Researcher: The target is a DUF4242 domain-containing protein from an Actinomycetes bacterium.

Target sequence: MPKFLIDRNFSKITEDELGEFAKNSKRMAIERFHDVVWHHSHVVIDPDGVVHTFCIYSAPDEARLRAHAAAFGGHQIDSIAIIAGDVDPDEIAV

Starting nanobody, numbered sequentially along the chain: QVKLQESGGGLVQPGESLTLSCAVSVRVSSLLGAGWYRQAPGKQREMVASIISDGDTFYLDSVKGRFTVSRDNTKNTVKLQMNSLKPEDTAIYYCNARFEDDRRTYGYWGQGTQVTVSS

Modelled complex:
């Protein structure tokens, strides 16, 4: 199943509000979007105080990820990109 | 650049009904999804109801069977029909809309409308 990187933009959001979003996202995947699997997210705050999450998901396609996000809202998606692979420094010979 | 304006809040008795409306400054038919959140004093904002572009709907368990979310393409609004209102439904209700433009998804919030159900 393909893996995707999602850049979610929450504008200026509190830690508690982000937590509520995370609960909704998890519930929606478990209860209604069984083909959308959340693996991990990185919370990033830019210099202007805008909160992003860079989320790693598995899903059949991008359309399912957009439908999952549209179901609970509360944020903007800036991009969705397919994860073509990983590069591990420990596997790189010098 | 997208504006959302809620209306229809007010003070009601337990068991009564209200309809909230969210006027959208862009075409409702371009929405990926829209929904309603609420926040009671001292509590976190929680999702109450949501509708996505294919017409599928999602509800908080405590409002299932009492609340109905819908889109009105003619009036360019998102509506929340709230029936059998309870004091626990007292909160500020916020509209949220999700749009796609040029492969990006944008999300916007309204300013909120107060719903008060007397005890």
């Amino acid at each position: 199943m393909p893996k995707f990187l999602i850049d979610r933009n929450f504008s200026k959001i509190t830690e508690d509000e982000l937590g509520e979003f995370a609960k909704n996202s998890k519930r929606m995947a478990i209860e209604r979007f069984h083909d959308v699997v959340w693996h991990h997210s990185h919370v990033v705050i830019d210099p202007d105080g805008v909160v992003h999450t860079f989320c790693i998901y598995s899903a059949p396609d991008e359309a399912r990820l957009r439908a999952h996000a549209a179901a609970f809202g509360g944020h903007q998606i800036d991009s969705i990109a397919i994860i073509a692979g990983d590069v591990d420094p420990d596997e790189i010979a010098v | 650049q997208v504006k959302l304006q809620e209306s229809g809040g007010g003070l009601v008795q337990p068991g009564e009904s209200l309809t909230l409306s969210c006027a959208v400054s862009v075409r409702v038919s371009s929405l990926l999804g829209a929904g309603w959140y609420r926040q009671a004093p001292g509590k976190q904002r929680e999702m109450v109801a949501s509708i996505i572009s294919d017409g599928d709907t999602f509800y908080l368990d405590s409002v299932k069977g009492r609340f109905t979310v819908s889109r009105d393409n003619t009036k360019n609004t998102v509506k929340l029909q709230m029936n059998s209102l309870k004091p626990e439904d007292t909160a500020i209700y916020y509209c949220n809309a999700r749009f796609e433009d040029d492969r990006r998804t944008y999300g916007y919030w309204g300013q909120g409308t107060q719903v008060t159900v007397s005890s």

Modeller: All structures and outcomes here are computed, and none is an experimental measurement.

Researcher: The first round is G33F, in the binder's CDR1. How does it do?

Modeller: It ranks worse than the starting design, our initial reference. Phenylalanine puts a large ring where there was no side chain, but neither version has a reliable placement on the target, so contacts can't explain the result.

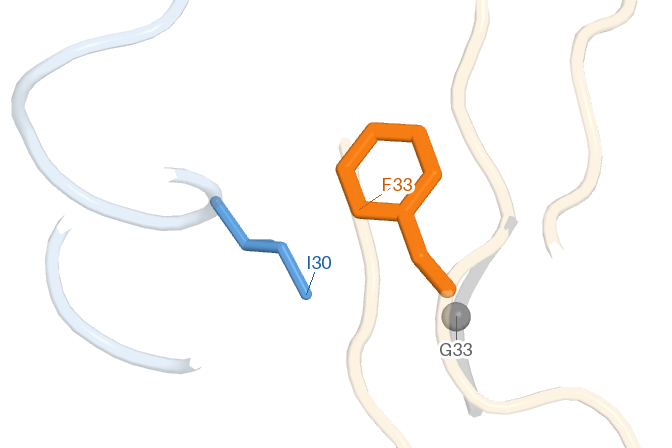
G33F near target I30, with the old binder overlaid on the new pose, the old side chain in gray, the new one in orange and target residues in blue. The close-ups each come from a single predicted structure, whose polar contacts are dashed; the text goes by what most predictions agree on, which may be fewer bonds.

Researcher: What about I52F+E100L, in CDR2 and CDR3?

Modeller: The pair is predicted to impair binding. It enlarges one hydrophobic side chain and removes a negative charge. The binding arrangement stays uncertain, and the two effects can't be separated.

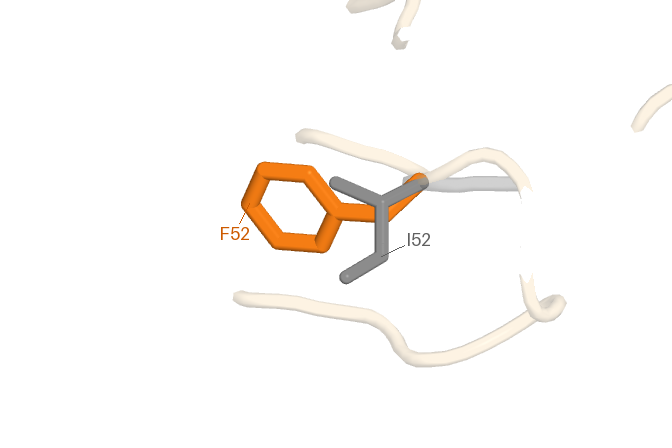
I52F with the old binder overlaid on the new pose, and no target residue close enough to draw.

Researcher: And N96S+T105R, both in CDR3?

Modeller: Predicted binding is reduced. One polar side chain gets shorter and another becomes long and positive, with no dependable contacts to interpret.

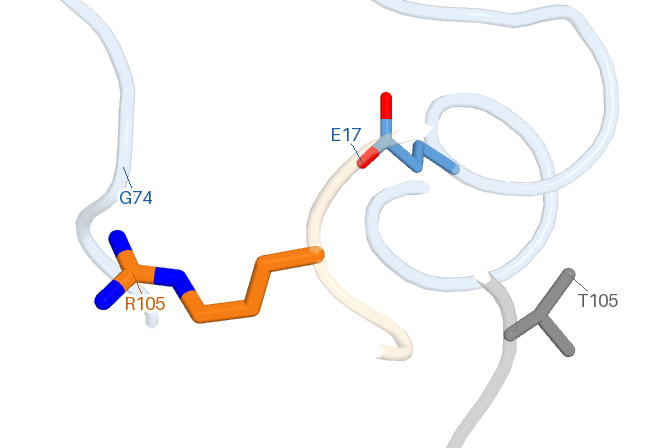
T105R with target E17 and G74, the old binder overlaid on the new pose.

Researcher: How does D56Q+F58M fare in CDR2?

Modeller: The modelled interaction gets weaker. An acid becomes a neutral amide and an aromatic ring becomes a flexible chain, but where the nanobody sits remains unresolved.

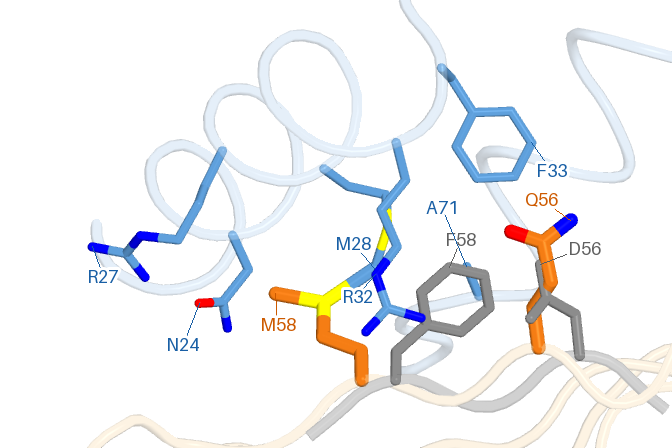
D56Q+F58M with target N24, R27, M28, R32, F33 and A71.

Researcher: What does R103L do in CDR3?

Modeller: It ranks worse. Trading this positive charge for a hydrophobic group yields no trustworthy complex, so the cause is unknown.

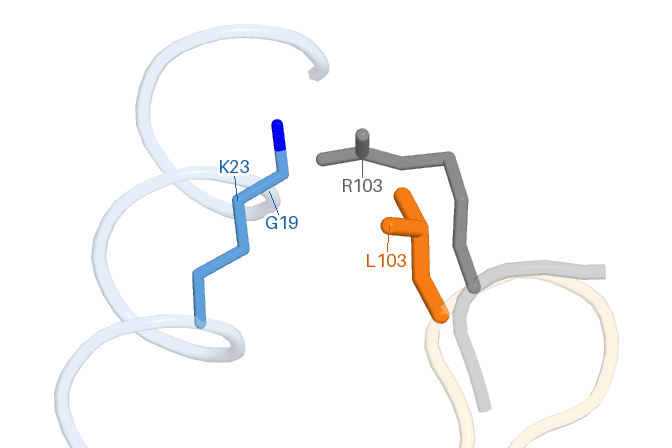
R103L with target G19 and K23, the old binder overlaid on the new pose.

Researcher: And the same swap next door, R104L?

Modeller: That is also predicted to diminish binding, again without a settled interface to show why.

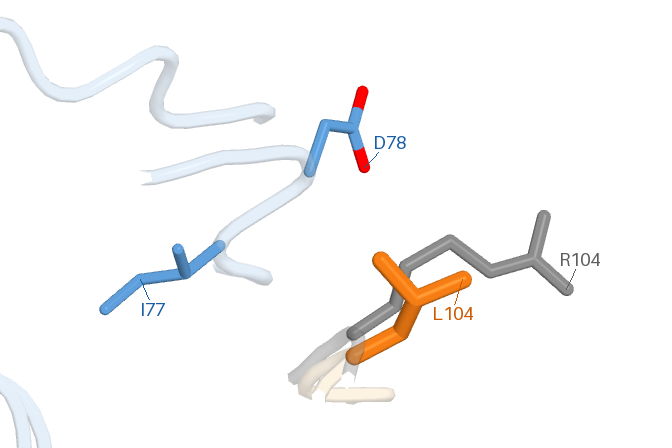
R104L with target I77 and D78.

Researcher: Next is L32F+T105E, in CDR1 and CDR3.

Modeller: Together they reduce predicted binding. They add an aromatic ring and a negative charge, but the placement is too uncertain to connect either with the loss.

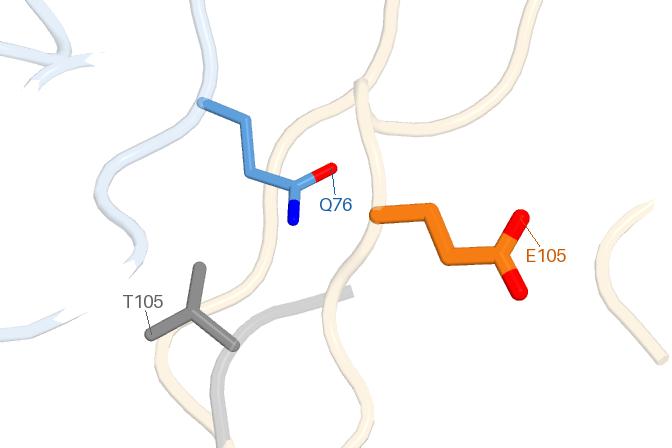
T105E with target Q76, the old binder overlaid on the new pose.

Researcher: What about G33S in CDR1?

Modeller: It ranks worse, so the starting design is still the reference. Both a small polar side chain and a large ring fall behind glycine here, for reasons these unsettled models don't reveal.

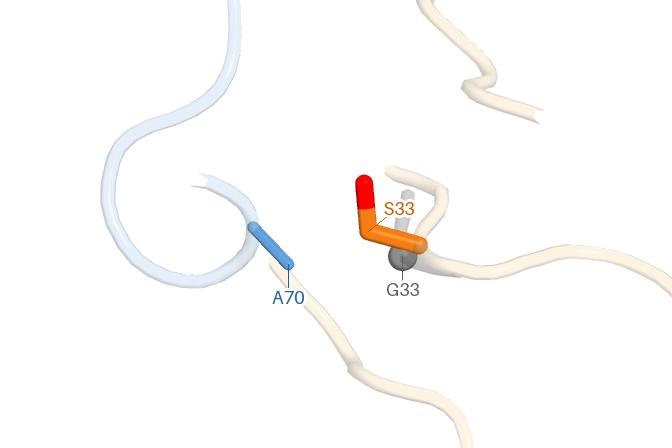
G33S with target A70.

Researcher: How does R98Q fare in CDR3?

Modeller: The modelled interaction gets much stronger, and this becomes the reference. The nanobody now has a well-defined position on the target. Its Q98 rests against target A70, near the end of a helix, and hydrogen bonds to the backbone of A70 and of H75 in the following loop.

Glutamine's neutral amide can both donate and accept hydrogen bonds, which suits exposed backbone. Arginine may be too long or too charged for that spot, though this is an inference, since its own contacts are unknown.

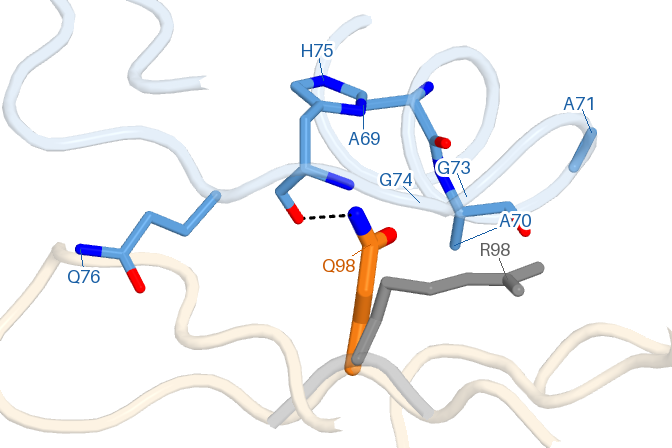
R98Q with target A69, A70, A71 and G73 through Q76.

Researcher: With Q98 in place, what does R104S do in CDR3?

Modeller: Predicted binding is sharply reduced. The binder's R104 only grazes target R66, I77 and D78, whereas serine forms a hydrogen bond to the D78 backbone. Elsewhere, binder Q98 loses its packing against target A70. Binder Y59 gains a backbone hydrogen bond with target R27, but binder K64 also comes close to that arginine, pairing two positive charges. The interface seems to shift, perhaps costing more than the new bonds return.

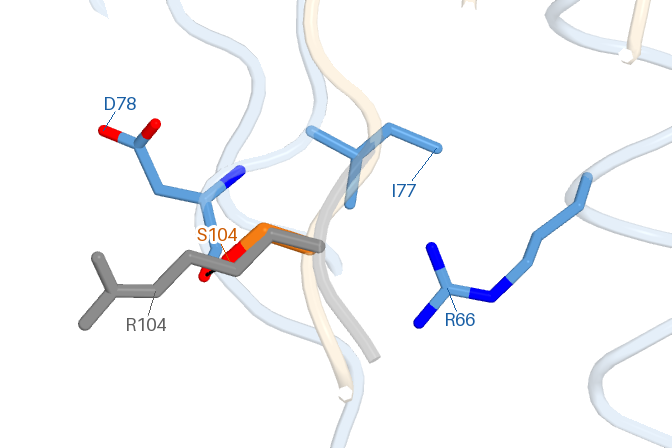
R104S with target R66, I77 and D78.

Researcher: What about I52V in CDR2?

Modeller: It ranks far worse. Isoleucine lies against target A70 and A71, and valine still touches both, so the contacts don't explain the size of the drop. Valine is one carbon smaller and may cover these alanines less snugly.

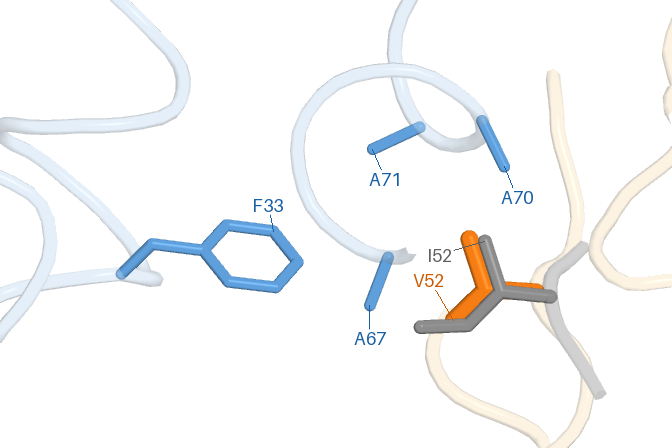
I52V with target F33, A67, A70 and A71.

Researcher: And E100L in CDR3, this time on its own?

Modeller: It is predicted to improve binding, and joins Q98 in the reference. The binder's glutamate lies against target R66 and forms a salt bridge with it. Leucine gives up the salt bridge and keeps the packing.

An arginine offers a hydrocarbon stem as well as a charged tip, and leucine may suit that stem without the cost of pulling a charge out of water. The earlier loss with E100L included I52F and lacked Q98, so it didn't isolate this change.

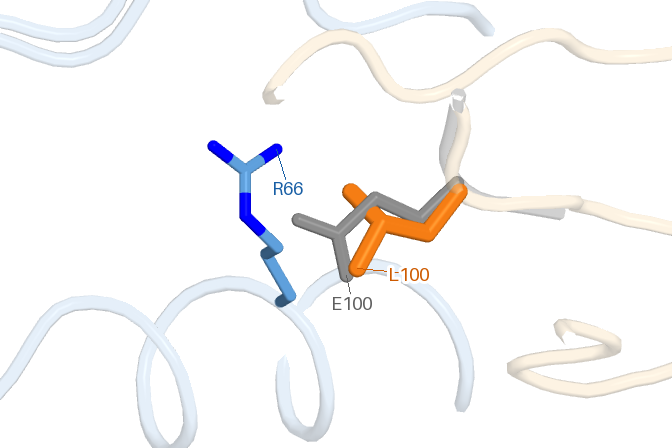
E100L with target R66.

Researcher: What happens with R103E+R104D in CDR3?

Modeller: The modelled interaction gets weaker. Binder R103 forms a salt bridge with target E62, although it also sits near the like charge of target R66. Glutamate removes both the bridge and that repulsion, while keeping the backbone hydrogen bond to R66. At 104, aspartate makes only the same faint contacts as arginine.

The lost bridge could matter, as could an acid placed near target D78, but the round doesn't distinguish them.

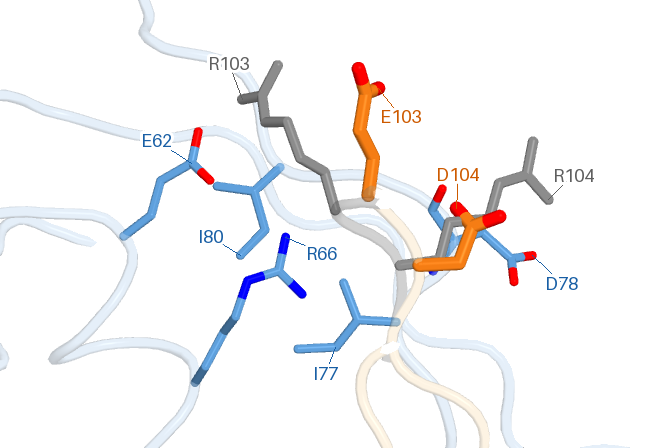
R103E+R104D with target E62, R66, I77, D78 and I80.

Researcher: How about D101Y+T105D, also in CDR3?

Modeller: Predicted binding is improved, and both changes enter the reference. Binder T105 hydrogen bonds to target R66 and lies against I77, with a hydrogen bond joining its backbone to that of I77. Aspartate keeps both interactions with I77, and now nestles against R66 and forms a salt bridge with it. Position 101 has no lasting target contact with either side chain.

Nearby, binder Q98 exchanges its hydrogen bond to the target's A70 backbone for one to G74 and gains contact with G73. Binder R104 settles against target D78, while binder Y37 leaves target F21. The salt bridge is a plausible source of the gain, but neither change appears alone, and tyrosine could influence the loop's shape.

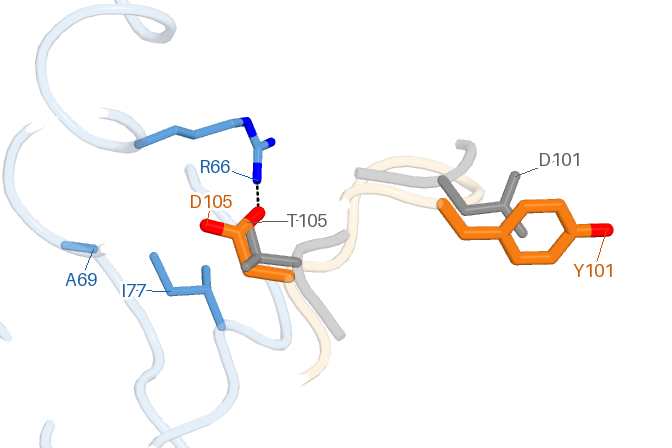
D101Y+T105D with target R66, A69 and I77.

Researcher: Back in CDR2, what does I52D do?

Modeller: It is predicted to diminish binding greatly. Isoleucine's contact with target A70 and A71 disappears, and aspartate merely brushes target F33. Binder L32 loses its packing on target R66, binder F58 its packing on target F33, and binder Y37 its hydrogen bond to the target's G73 backbone. Binder M47 does gain contact with target N24.

The alanines' methyl groups offer nothing to a charge. Taken with valine, this suggests the position needs both hydrophobic character and a close fit.

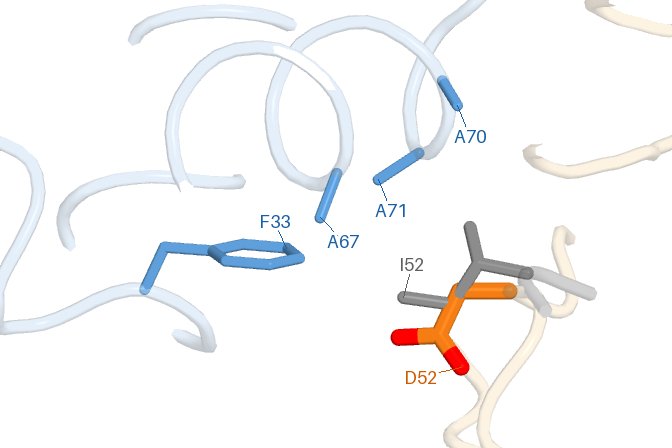
I52D with target F33, A67, A70 and A71.

Researcher: And G107P, toward the end of CDR3?

Modeller: That ranks far worse. The glycine makes only slight contact with target H75, yet with proline the nanobody no longer has a reliable placement. Proline restricts the backbone and removes its hydrogen bond donor, so it may disturb the shape of CDR3.

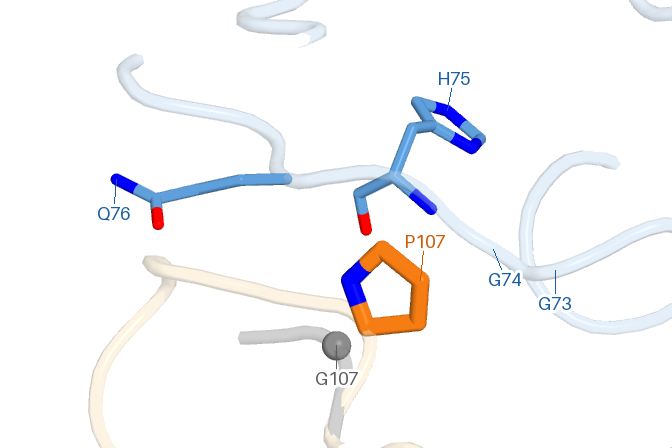
G107P with target G73 through Q76, the variant overlaid on the earlier design's pose.

Researcher: What about R103Y in CDR3?

Modeller: The modelled interaction gets much weaker. In the current reference, binder R103 hydrogen bonds through its backbone to target R66, whereas tyrosine keeps no steady contact. A side chain swap leaves the backbone atoms available, so losing that bond suggests the loop or the whole nanobody moves.

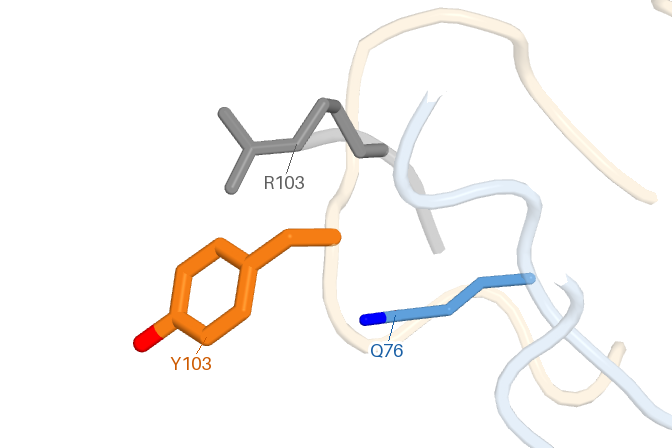
R103Y with target Q76, the old binder overlaid on the new pose.

Researcher: How does G107R compare with the reference?

Modeller: Predicted binding is reduced. Where glycine just skims target H75, arginine lies against it and hydrogen bonds to the target's G74 backbone. However, binder N96 and Q98 both lose their bonds to G74, and Q98 also loses its bond to H75. Q98 instead bonds to the target's G73 backbone and touches G74, while binder Y37 gains contact with G73.

Arginine appears to displace a better arrangement around this loop. Along with proline, it suggests that glycine's small size or flexibility is useful here.

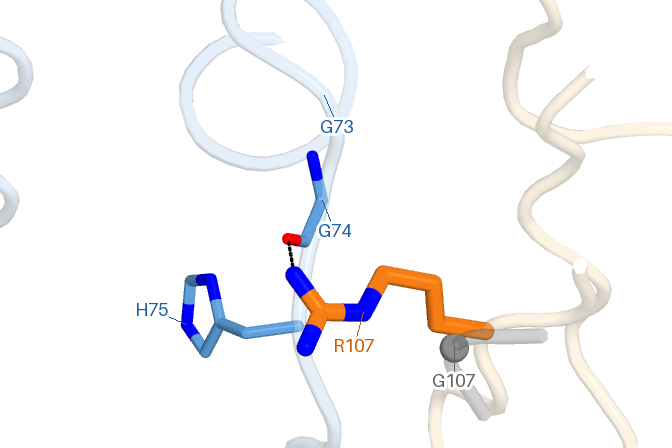
G107R with target G73, G74 and H75.

Researcher: And S50A in CDR2?

Modeller: It is predicted to impair binding severely. The binder's serine hydrogen bonds to the backbone of target A71, whereas alanine has no hydroxyl and hardly reaches it. Binder Q98 also loses its contact with target G73 and its bond to G74, and binder D105 no longer packs against target R66. The hydroxyl probably helps position the nanobody at the end of the helix, supporting contacts beyond its own.

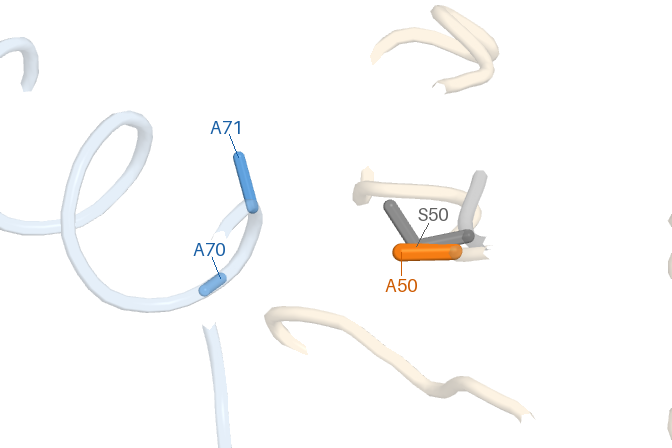
S50A with target A70 and A71.

Researcher: Which design is best overall?

Modeller: The one carrying R98Q+E100L+D101Y+T105D. It ranks far better than the start, and its interface is predicted with confidence.

Final sequence: QVKLQESGGGLVQPGESLTLSCAVSVRVSSLLGAGWYRQAPGKQREMVASIISDGDTFYLDSVKGRFTVSRDNTKNTVKLQMNSLKPEDTAIYYCNAQFLYDRRDYGYWGQGTQVTVSS

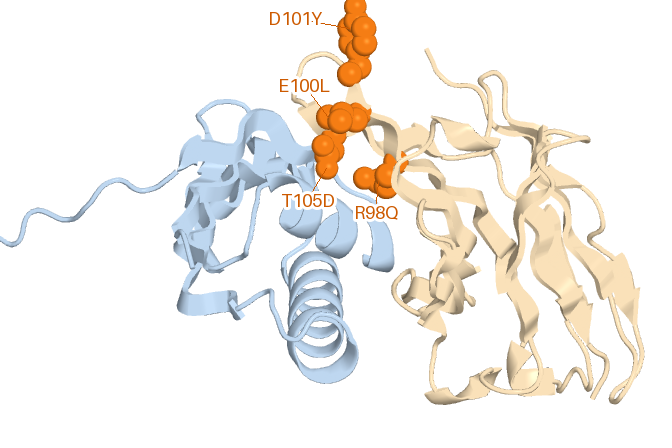
The whole final complex, with the target in pale blue, the binder in pale orange and the side chains that differ from the start as orange spheres.

Researcher: What does this target want from a binder?

Modeller: The predictions favor small or medium, neutral polar side chains facing the target's exposed backbone from A71 to H75. Glutamine at binder 98 and serine at 50 have the clearest support, each from a single change. Binder N96 and the framework's Y37 add hydrogen bonds to the same stretch, and W109 covers target G74.

They also favor close hydrophobic packing, with isoleucine at binder 52 over target A70 and A71. Binder F58 lies against target M28, R32, F33 and A71, though its role isn't isolated. Target R66 is met by leucines at binder 32 and 100, the backbone of R103 and a salt bridge from aspartate at 105, whose benefit is seen only together with Y101. Along the target's strand, binder R104, D105 and Y106 meet D78, I77 and Q76 respectively.

The predictions argue against arginine at binder 98, a smaller or charged side chain at 52, removing the hydroxyl at 50, and proline or arginine at 107. They favor keeping the arginines at 103 and 104, since every variant replacing them ranks worse. Above all, they disfavor new contacts that come at the expense of Q98's hold on the target's helix end and loop.